The target is ribosomal-protein-serine acetyltransferase from Gammaproteobacteria.

Target sequence: MFKMRVDEELELVLVCQEVIADFQRLRLSNLGYLSQWLMWVPVCVSRNDFQSYVDESVRGYGRGESMNCAILYRGEVVGAAAFNQIHRQTGRVEIGYWLDEGHQGRGIITRCVQFLIDYAFEQLNMEKVEIRAAVDNRPSRNVAERLGMNLEGVQTRAECVGDRVLDHAIYGLLRSDYHK

Starting binder: SFFFLFFYFSEEDEEDLKKLVEYGREKFGEEFEEAYKELKKNYLPSEQLILVKVYFIREKGYSEEDVELIIEERN

Predicted complex (target, then binder):
Amino acid sequence: MFKMRVDEELELVLVCQEVIADFQRLRLSNLGYLSQWLMWVPVCVSRNDFQSYVDESVRGYGRGESMNCAILYRGEVVGAAAFNQIHRQTGRVEIGYWLDEGHQGRGIITRCVQFLIDYAFEQLNMEKVEIRAAVDNRPSRNVAERLGMNLEGVQTRAECVGDRVLDHAIYGLLRSDYHK
Amino acid sequence: SFFFLFFYFSEEDEEDLKKLVEYGREKFGEEFEEAYKELKKNYLPSEQLILVKVYFIREKGYSEEDVELIIEERN
């Protein structure tokens, strides 16, 4: 019902209680790797923290403002991919993602993000897809670039992550440039 | 997030969920029951209420007003 098949190996599942333990495990095993770029990693720790995240995600999904999914690779939770924000009045979505370090190099994120791009344009009838990545987060930027998105600019001082203030590279893809 | 979200689930909300589930079983039978079983497994009752409404609206083509009428007309 709230599960989408990306391909034979990959599914996106709306975040739920069943994935909380996996997210806690992945957070712990990837602390250094993920905390470089993701502000939630040092603060979303307990089961109650993740349960609040699930509650917020369900409510945002119900309002059509977000769609936060776990990534299942061959049935194992390995990360997350999402519409972090759905801006219905301007017809744009912002895509976000993270992946277990041990599952890098298998095209997982690229396939999930391509699926979300297709979903945004074909199912949600959006006009634009956006990805934001810290300027120095080359792997995340490479995903946007491989998928043919255009670098629209850099927003300076875009986000606090721990003690750091990060600049964001902003990528966009318009419906008019989208080719199924 | 450093704010705790307090999600109130009233007796009225509990009754709304019951009414929507009864309607879904009557209208869609096993198809709905399988969907609802998954919701019960994975979500709190307050979240189930939201997702059952989403099921009717996004999967079955109901309007928000149709969903409210289902709730209002079941006693």

Every structure here is computed, and every verdict on binding comes from those models rather than from measurement.

## Mutant 1

Problem: Any binding penalty from L5A+L51K?

Solution: Yes, a large predicted penalty, with no reliable bound structure. In the template, the best design so far, binder Leu51 rests against target Phe2, Val58 and Tyr61, while binder Leu5 makes no consistent contact. Burying lysine's charge in that hydrophobic patch is the likelier cause, though the replacements are not tested separately.

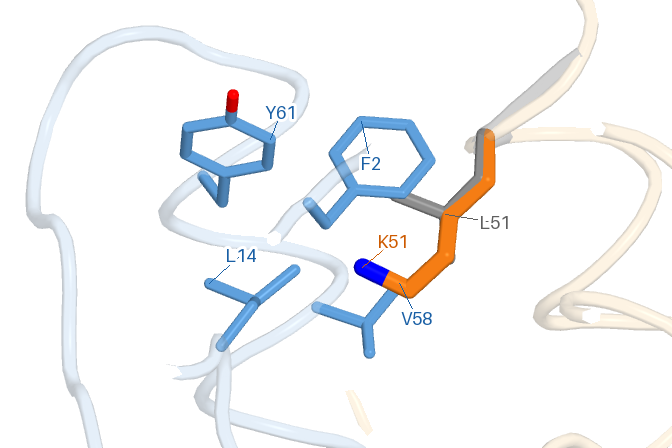
L51K overlaid on the template's pose, with the old side chain gray, the new one orange, and target Phe2, Leu14, Val58 and Tyr61 blue. In every panel, a dashed line is a polar contact in that particular model; a bond that most other predictions lack is treated as absent in the text.

## Mutant 2

Problem: Characterise the effect of E47Q on binding to the target.

Solution: Favourable: predicted binding improves. Binder Glu47 sits close to the like charge of target Asp55. Neutral Gln47 hydrogen-bonds to Asp55 and target Gln17 while staying against target Val58, apparently turning repulsion into attraction.

Elsewhere, binder Glu38 no longer crowds target Glu18, binder Lys41 loses its salt bridge to that residue, and binder Tyr43 loses its hydrogen bond to the target's Val15 backbone. This mutant becomes the template.

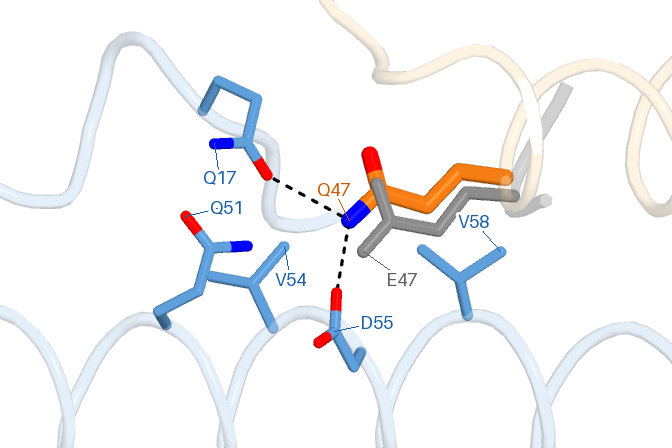
E47Q with target Gln17, Asp55 and Val58.

## Mutant 3

Problem: What does A35V+K40E do to the strength of the complex?

Solution: Strengthens it, by prediction. Binder Ala35 grazes target Met1, whereas Val35 grazes target Phe2. Binder position 40 has no lasting target contact as lysine or glutamate. These contacts do not explain the gain, but both replacements join the template.

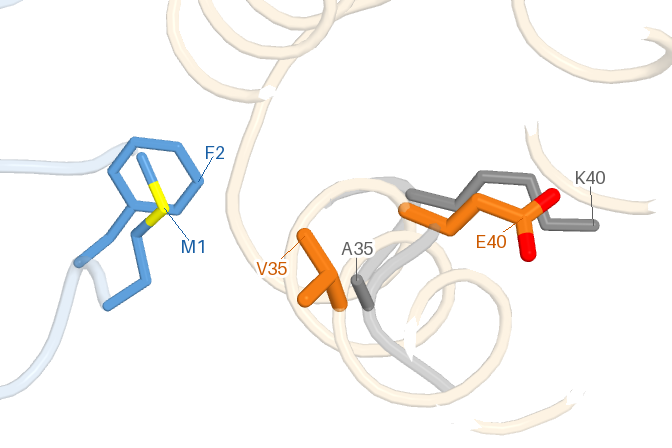
A35V+K40E with target Met1 and Phe2.

## Mutant 4

Problem: Tell me what E38F+N42K+R58V does to affinity for the target.

Solution: Leaves predicted affinity essentially unchanged. Binder Phe38 lies against target Phe2 and Lys3, where glutamate only brushed Lys3. Binder Lys42 keeps asparagine's contacts and adds a salt bridge to target Glu18, and binder Tyr43 gains packing against target Leu14. However, binder Val58 loses arginine's hydrogen bonds to the backbone of target Tyr61 and Gly62. Gains and losses may cancel, and the template stays.

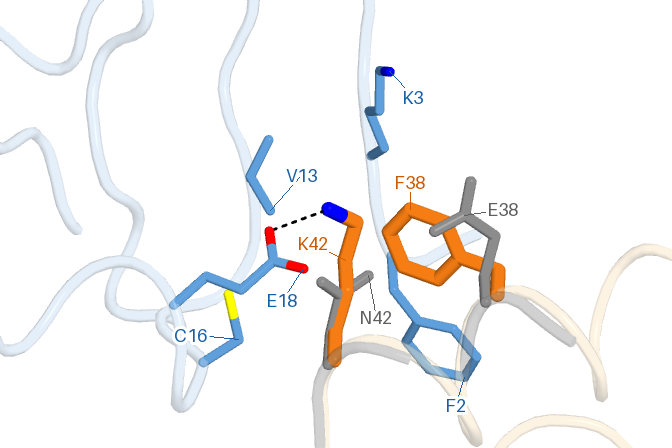
N42K and E38F with target Phe2, Lys3, Cys16 and Glu18.

## Mutant 5

Problem: Does S1T+I50A make this binder stickier to the target?

Solution: No, much less sticky in the prediction. Binder Ile50 presses against target Val58 and Arg59, but alanine scarcely reaches Val58. Binder Arg58 also loses its bond to the target's Gly62 backbone. Binder position 1 stays clear of the target either way, so lost packing at 50 is the probable cause. Neither replacement is kept.

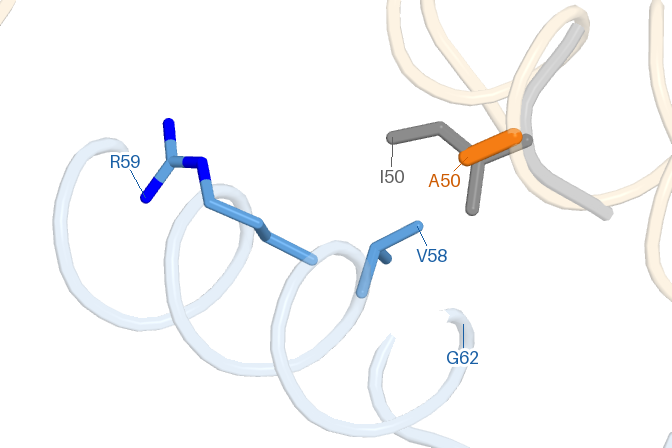
I50A with target Val58, Arg59 and Gly62.

## Mutant 6

Problem: Any binding penalty from F4Y+F7I+I50L?

Solution: Yes, a heavy predicted penalty. Binder Leu50 still meets target Val58 but trades target Arg59 for Gly62. Binder Ile7 loses phenylalanine's faint contact with target Asp55, and binder position 4 remains uninvolved. Leucine matches isoleucine in size, so shape may matter at 50, although the other replacements could contribute. The template stands.

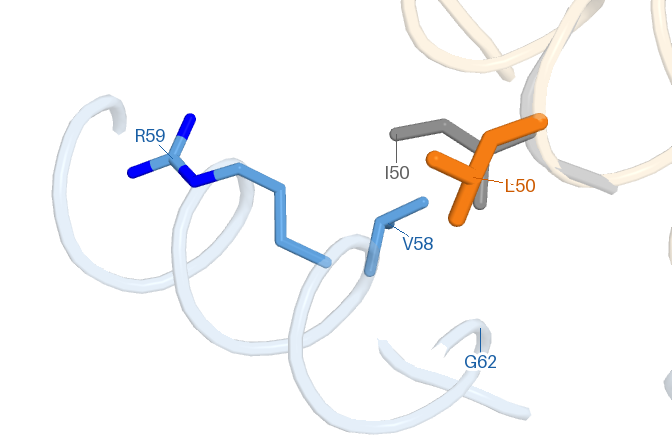
I50L with target Val58, Arg59 and Gly62.

## Mutant 7

Problem: Characterise the effect of L39Q+L44F+R58V on binding to the target.

Solution: Unfavourable: predicted binding suffers badly, and the model cannot place the binder with confidence. In the template, binder Leu39 contacts target Phe2 and binder Leu44 contacts target Gln17. R58V was tolerated in mutant 4, albeit with possible compensation, so suspicion falls on polar glutamine beside an aromatic ring or extra bulk at 44. Nothing is carried forward.

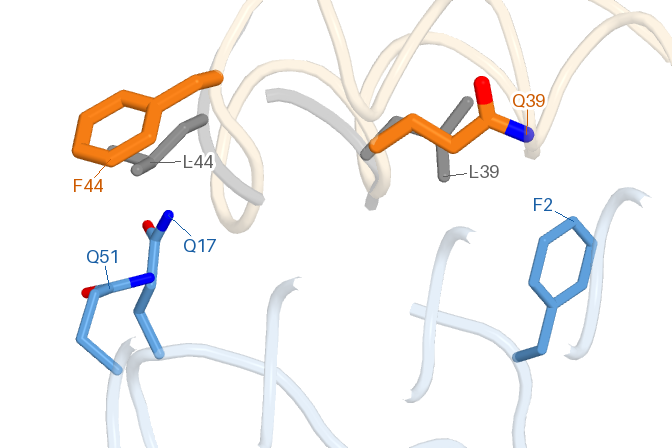
L44F and L39Q with target Phe2, Gln17 and Gln51.

## Mutant 8

Problem: What does F7Y do to the strength of the complex?

Solution: Nothing notable is predicted. Binder Phe7 skims target Asp55, while Tyr7 leans on target Arg59. Aromatic rings often sit well against arginine, but this contact seems to add little. The template keeps Phe7.

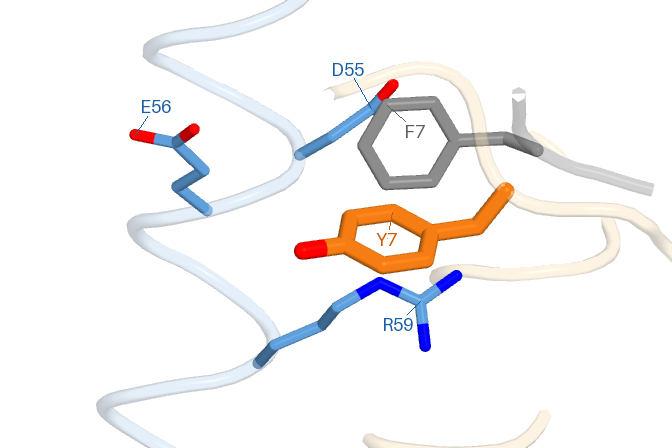
F7Y with target Asp55, Glu56 and Arg59.

## Mutant 9

Problem: Tell me what F6G does to affinity for the target.

Solution: Leaves it about the same in the model. Neither Phe6 nor Gly6 in the binder's first helix engages the target. Glycine generally destabilises helices, but no binding cost shows here. The template is unchanged.

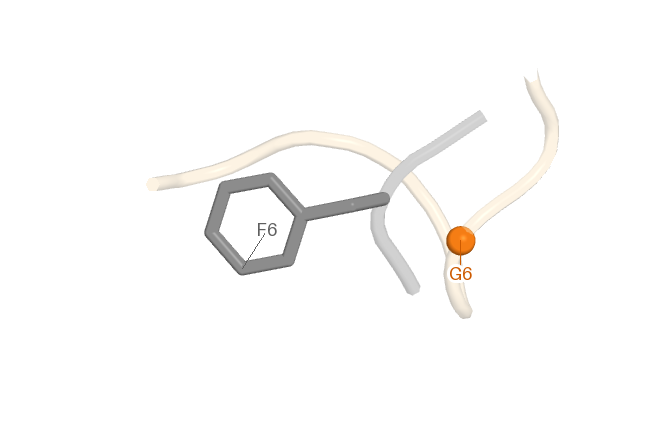
F6G with the old binder overlaid on the new pose and no target residue near enough to draw.

## Mutant 10

Problem: Does Q47I+L49E+R58Y make this binder stickier to the target?

Solution: No, it is predicted to be far less sticky, and no trustworthy pose emerges. Isoleucine cannot reproduce the hydrogen bonds from binder Gln47 to target Gln17 and Asp55, and tyrosine is an unlikely substitute for binder Arg58 against the target backbone. Binder Leu49 has no regular target contact, though a charge there could disturb the fold. Any of these may contribute, and none is kept.

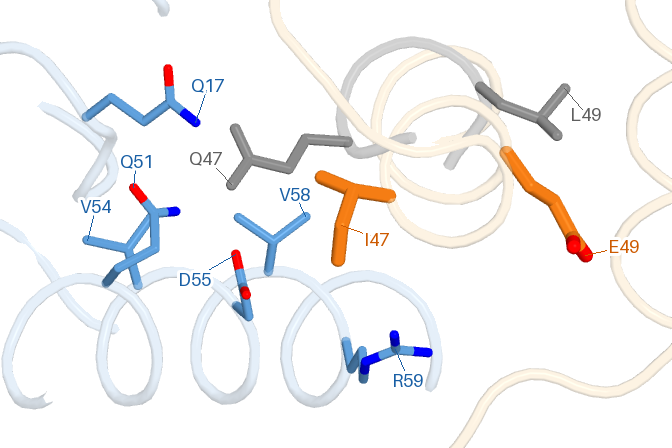
Q47I and L49E with target Gln17, Asp55, Val58 and Arg59.

## Mutant 11

Problem: Any binding penalty from F7L+I50A+E59Q?

Solution: Yes, a steep one is predicted. Binder Ala50 again gives up target Arg59 and hardly meets target Val58. Binder Leu7 loses only a marginal contact with target Asp55, and binder Gln59 touches target Met1 as glutamate does. A second failure with different companions strengthens the case against I50A. The template holds.

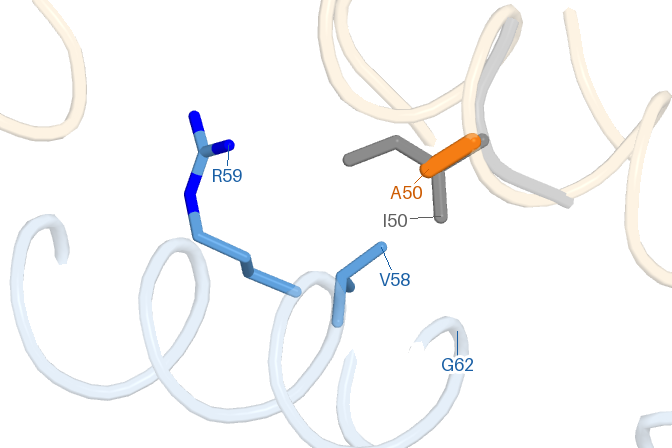
I50A with target Val58, Arg59 and Gly62.

## Mutant 12

Problem: Characterise the effect of Y43W+Q47M+L51W on binding to the target.

Solution: Strongly unfavourable in the prediction, with no dependable bound structure. Binder Tyr43 normally hydrogen-bonds to the target's Leu14 backbone and lies against target Cys16 and Val58. Binder Leu51 nestles among target Phe2, Leu14, Val58 and Tyr61. Tryptophans may overfill these neighbouring sites, while methionine lacks the amide of binder Gln47. The mutant is dropped.

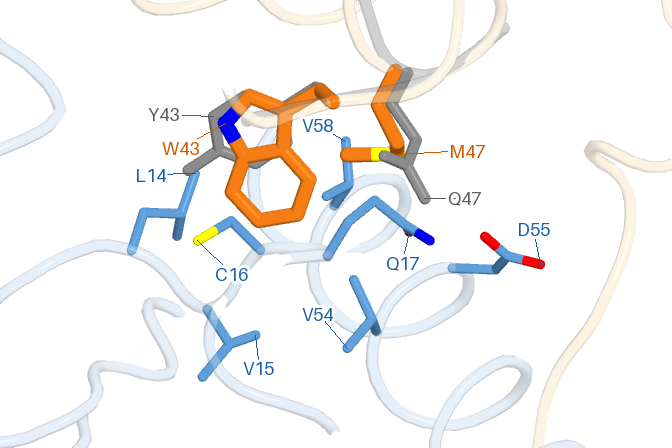
Y43W and Q47M overlaid on the template's pose, with target Leu14, Cys16, Gln17, Asp55 and Val58.

## Mutant 13

Problem: What does F7Y+N75K do to the strength of the complex?

Solution: Nothing notable, by prediction. Binder Phe7's light touch on target Asp55 disappears, and this time Tyr7 finds no lasting partner, suggesting that its earlier contact with target Arg59 is incidental. The binder's terminal position 75 stays uninvolved. The template remains.

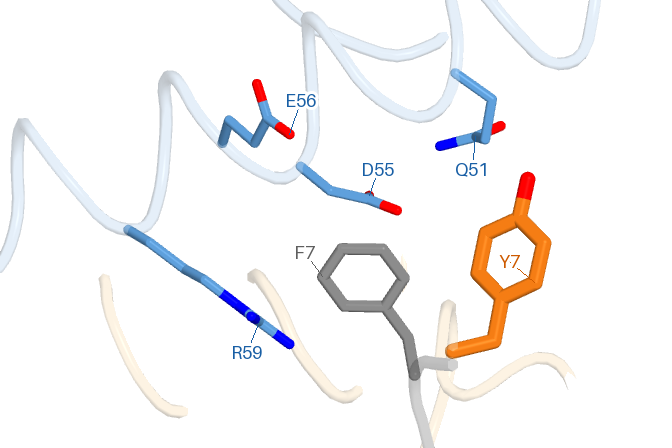
F7Y with target Asp55, Glu56 and Arg59.

## Mutant 14

Problem: Tell me what F4E+N42A+E59F does to affinity for the target.

Solution: Raises predicted affinity. Binder Ala42 retains asparagine's contact with target Cys16 and its backbone-to-backbone hydrogen bond with target Gln17, and now also meets target Glu18. Binder Phe59 gives target Met1 a hydrophobic partner in place of glutamate, and binder Val54 gains contact with target Phe2. Binder position 4 makes no contact before or after. Better nonpolar packing is a plausible explanation, but no single replacement can be credited. All three enter the template.

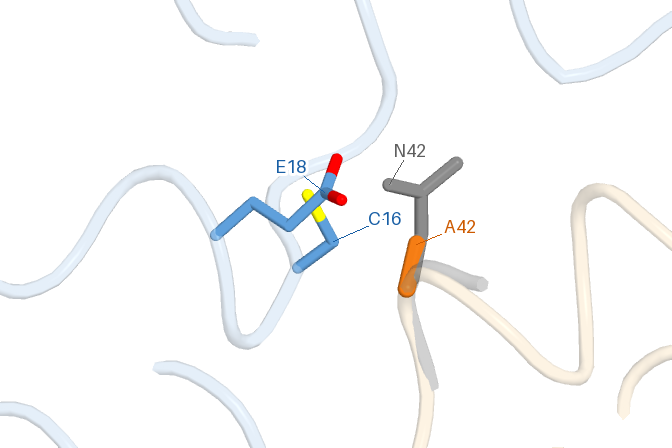
N42A with target Cys16 and Glu18.

## Mutant 15

Problem: Does F3Y+L39H+Y43L make this binder stickier to the target?

Solution: No, predicted stickiness falls sharply, and the binder's placement becomes uncertain. Leucine lacks the ring and hydroxyl that binder Tyr43 offers target Leu14, Cys16 and Val58. Histidine is more polar than binder Leu39, which faces target Phe2. Binder Phe3 only brushes target Ser52 and Glu56, making it the weakest suspect. The template is retained.

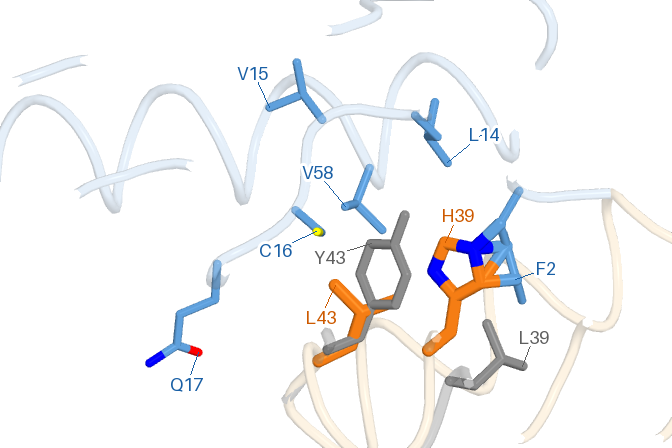
Y43L and L39H with target Phe2, Leu14, Cys16 and Val58.

## Mutant 16

Problem: Any binding penalty from Y43F+L44S+R58E?

Solution: Yes, a large predicted penalty. Binder Phe43 still lies against target Cys16 and Val58 but has no hydroxyl for the target's Leu14 backbone. Binder Ser44 keeps little of leucine's contact with target Gln17, and binder Glu58 loses the bonds to the backbone of target Tyr61 and Gly62. These losses probably add up, and the mutant is set aside.

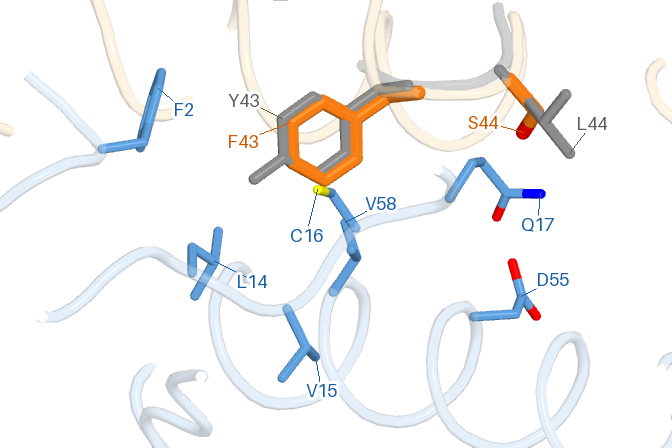
Y43F and L44S with target Leu14, Cys16, Gln17 and Val58.

## What the predictions favour

The best design is mutant 14, carrying F4E+A35V+K40E+N42A+E47Q+E59F. It has a confidently modelled interface and is predicted to bind far better than the starting binder.

Final binder: SFFELFFYFSEEDEEDLKKLVEYGREKFGEEFEEVYKELEKAYLPSQQLILVKVYFIRFKGYSEEDVELIIEERN

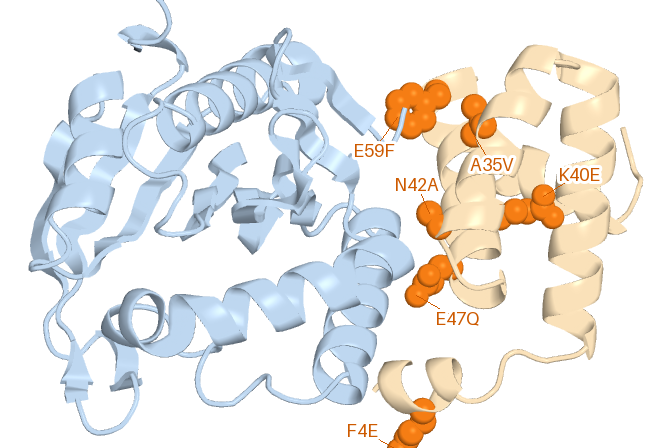
The final complex, with the target pale blue, the binder pale orange, and side chains that differ from the start as orange spheres.

The predictions favour close hydrophobic packing around target Phe2, Val58 and Tyr61, supplied by binder Leu39, Ile50, Leu51 and Val54, with binder Tyr55 and Phe59 covering target Met1. Around that patch they favour hydrogen bonds: binder Tyr43 to the target's Leu14 backbone, the backbone of binder Ala42 to target Gln17, and binder Arg58 to the backbone of target Tyr61 and Gly62, though this arginine may be replaceable. Binder Leu44 adds packing against target Gln17.

The clearest lesson, isolated by a single replacement, is that neutral glutamine suits binder position 47 better than an acid facing target Asp55. The other warnings come from combined replacements and are less certain. On the binder, the predictions argue against polar residues at 39, charge or excess bulk at 51, shrinking or reshaping Ile50, and giving up Tyr43, Leu44 or Gln47.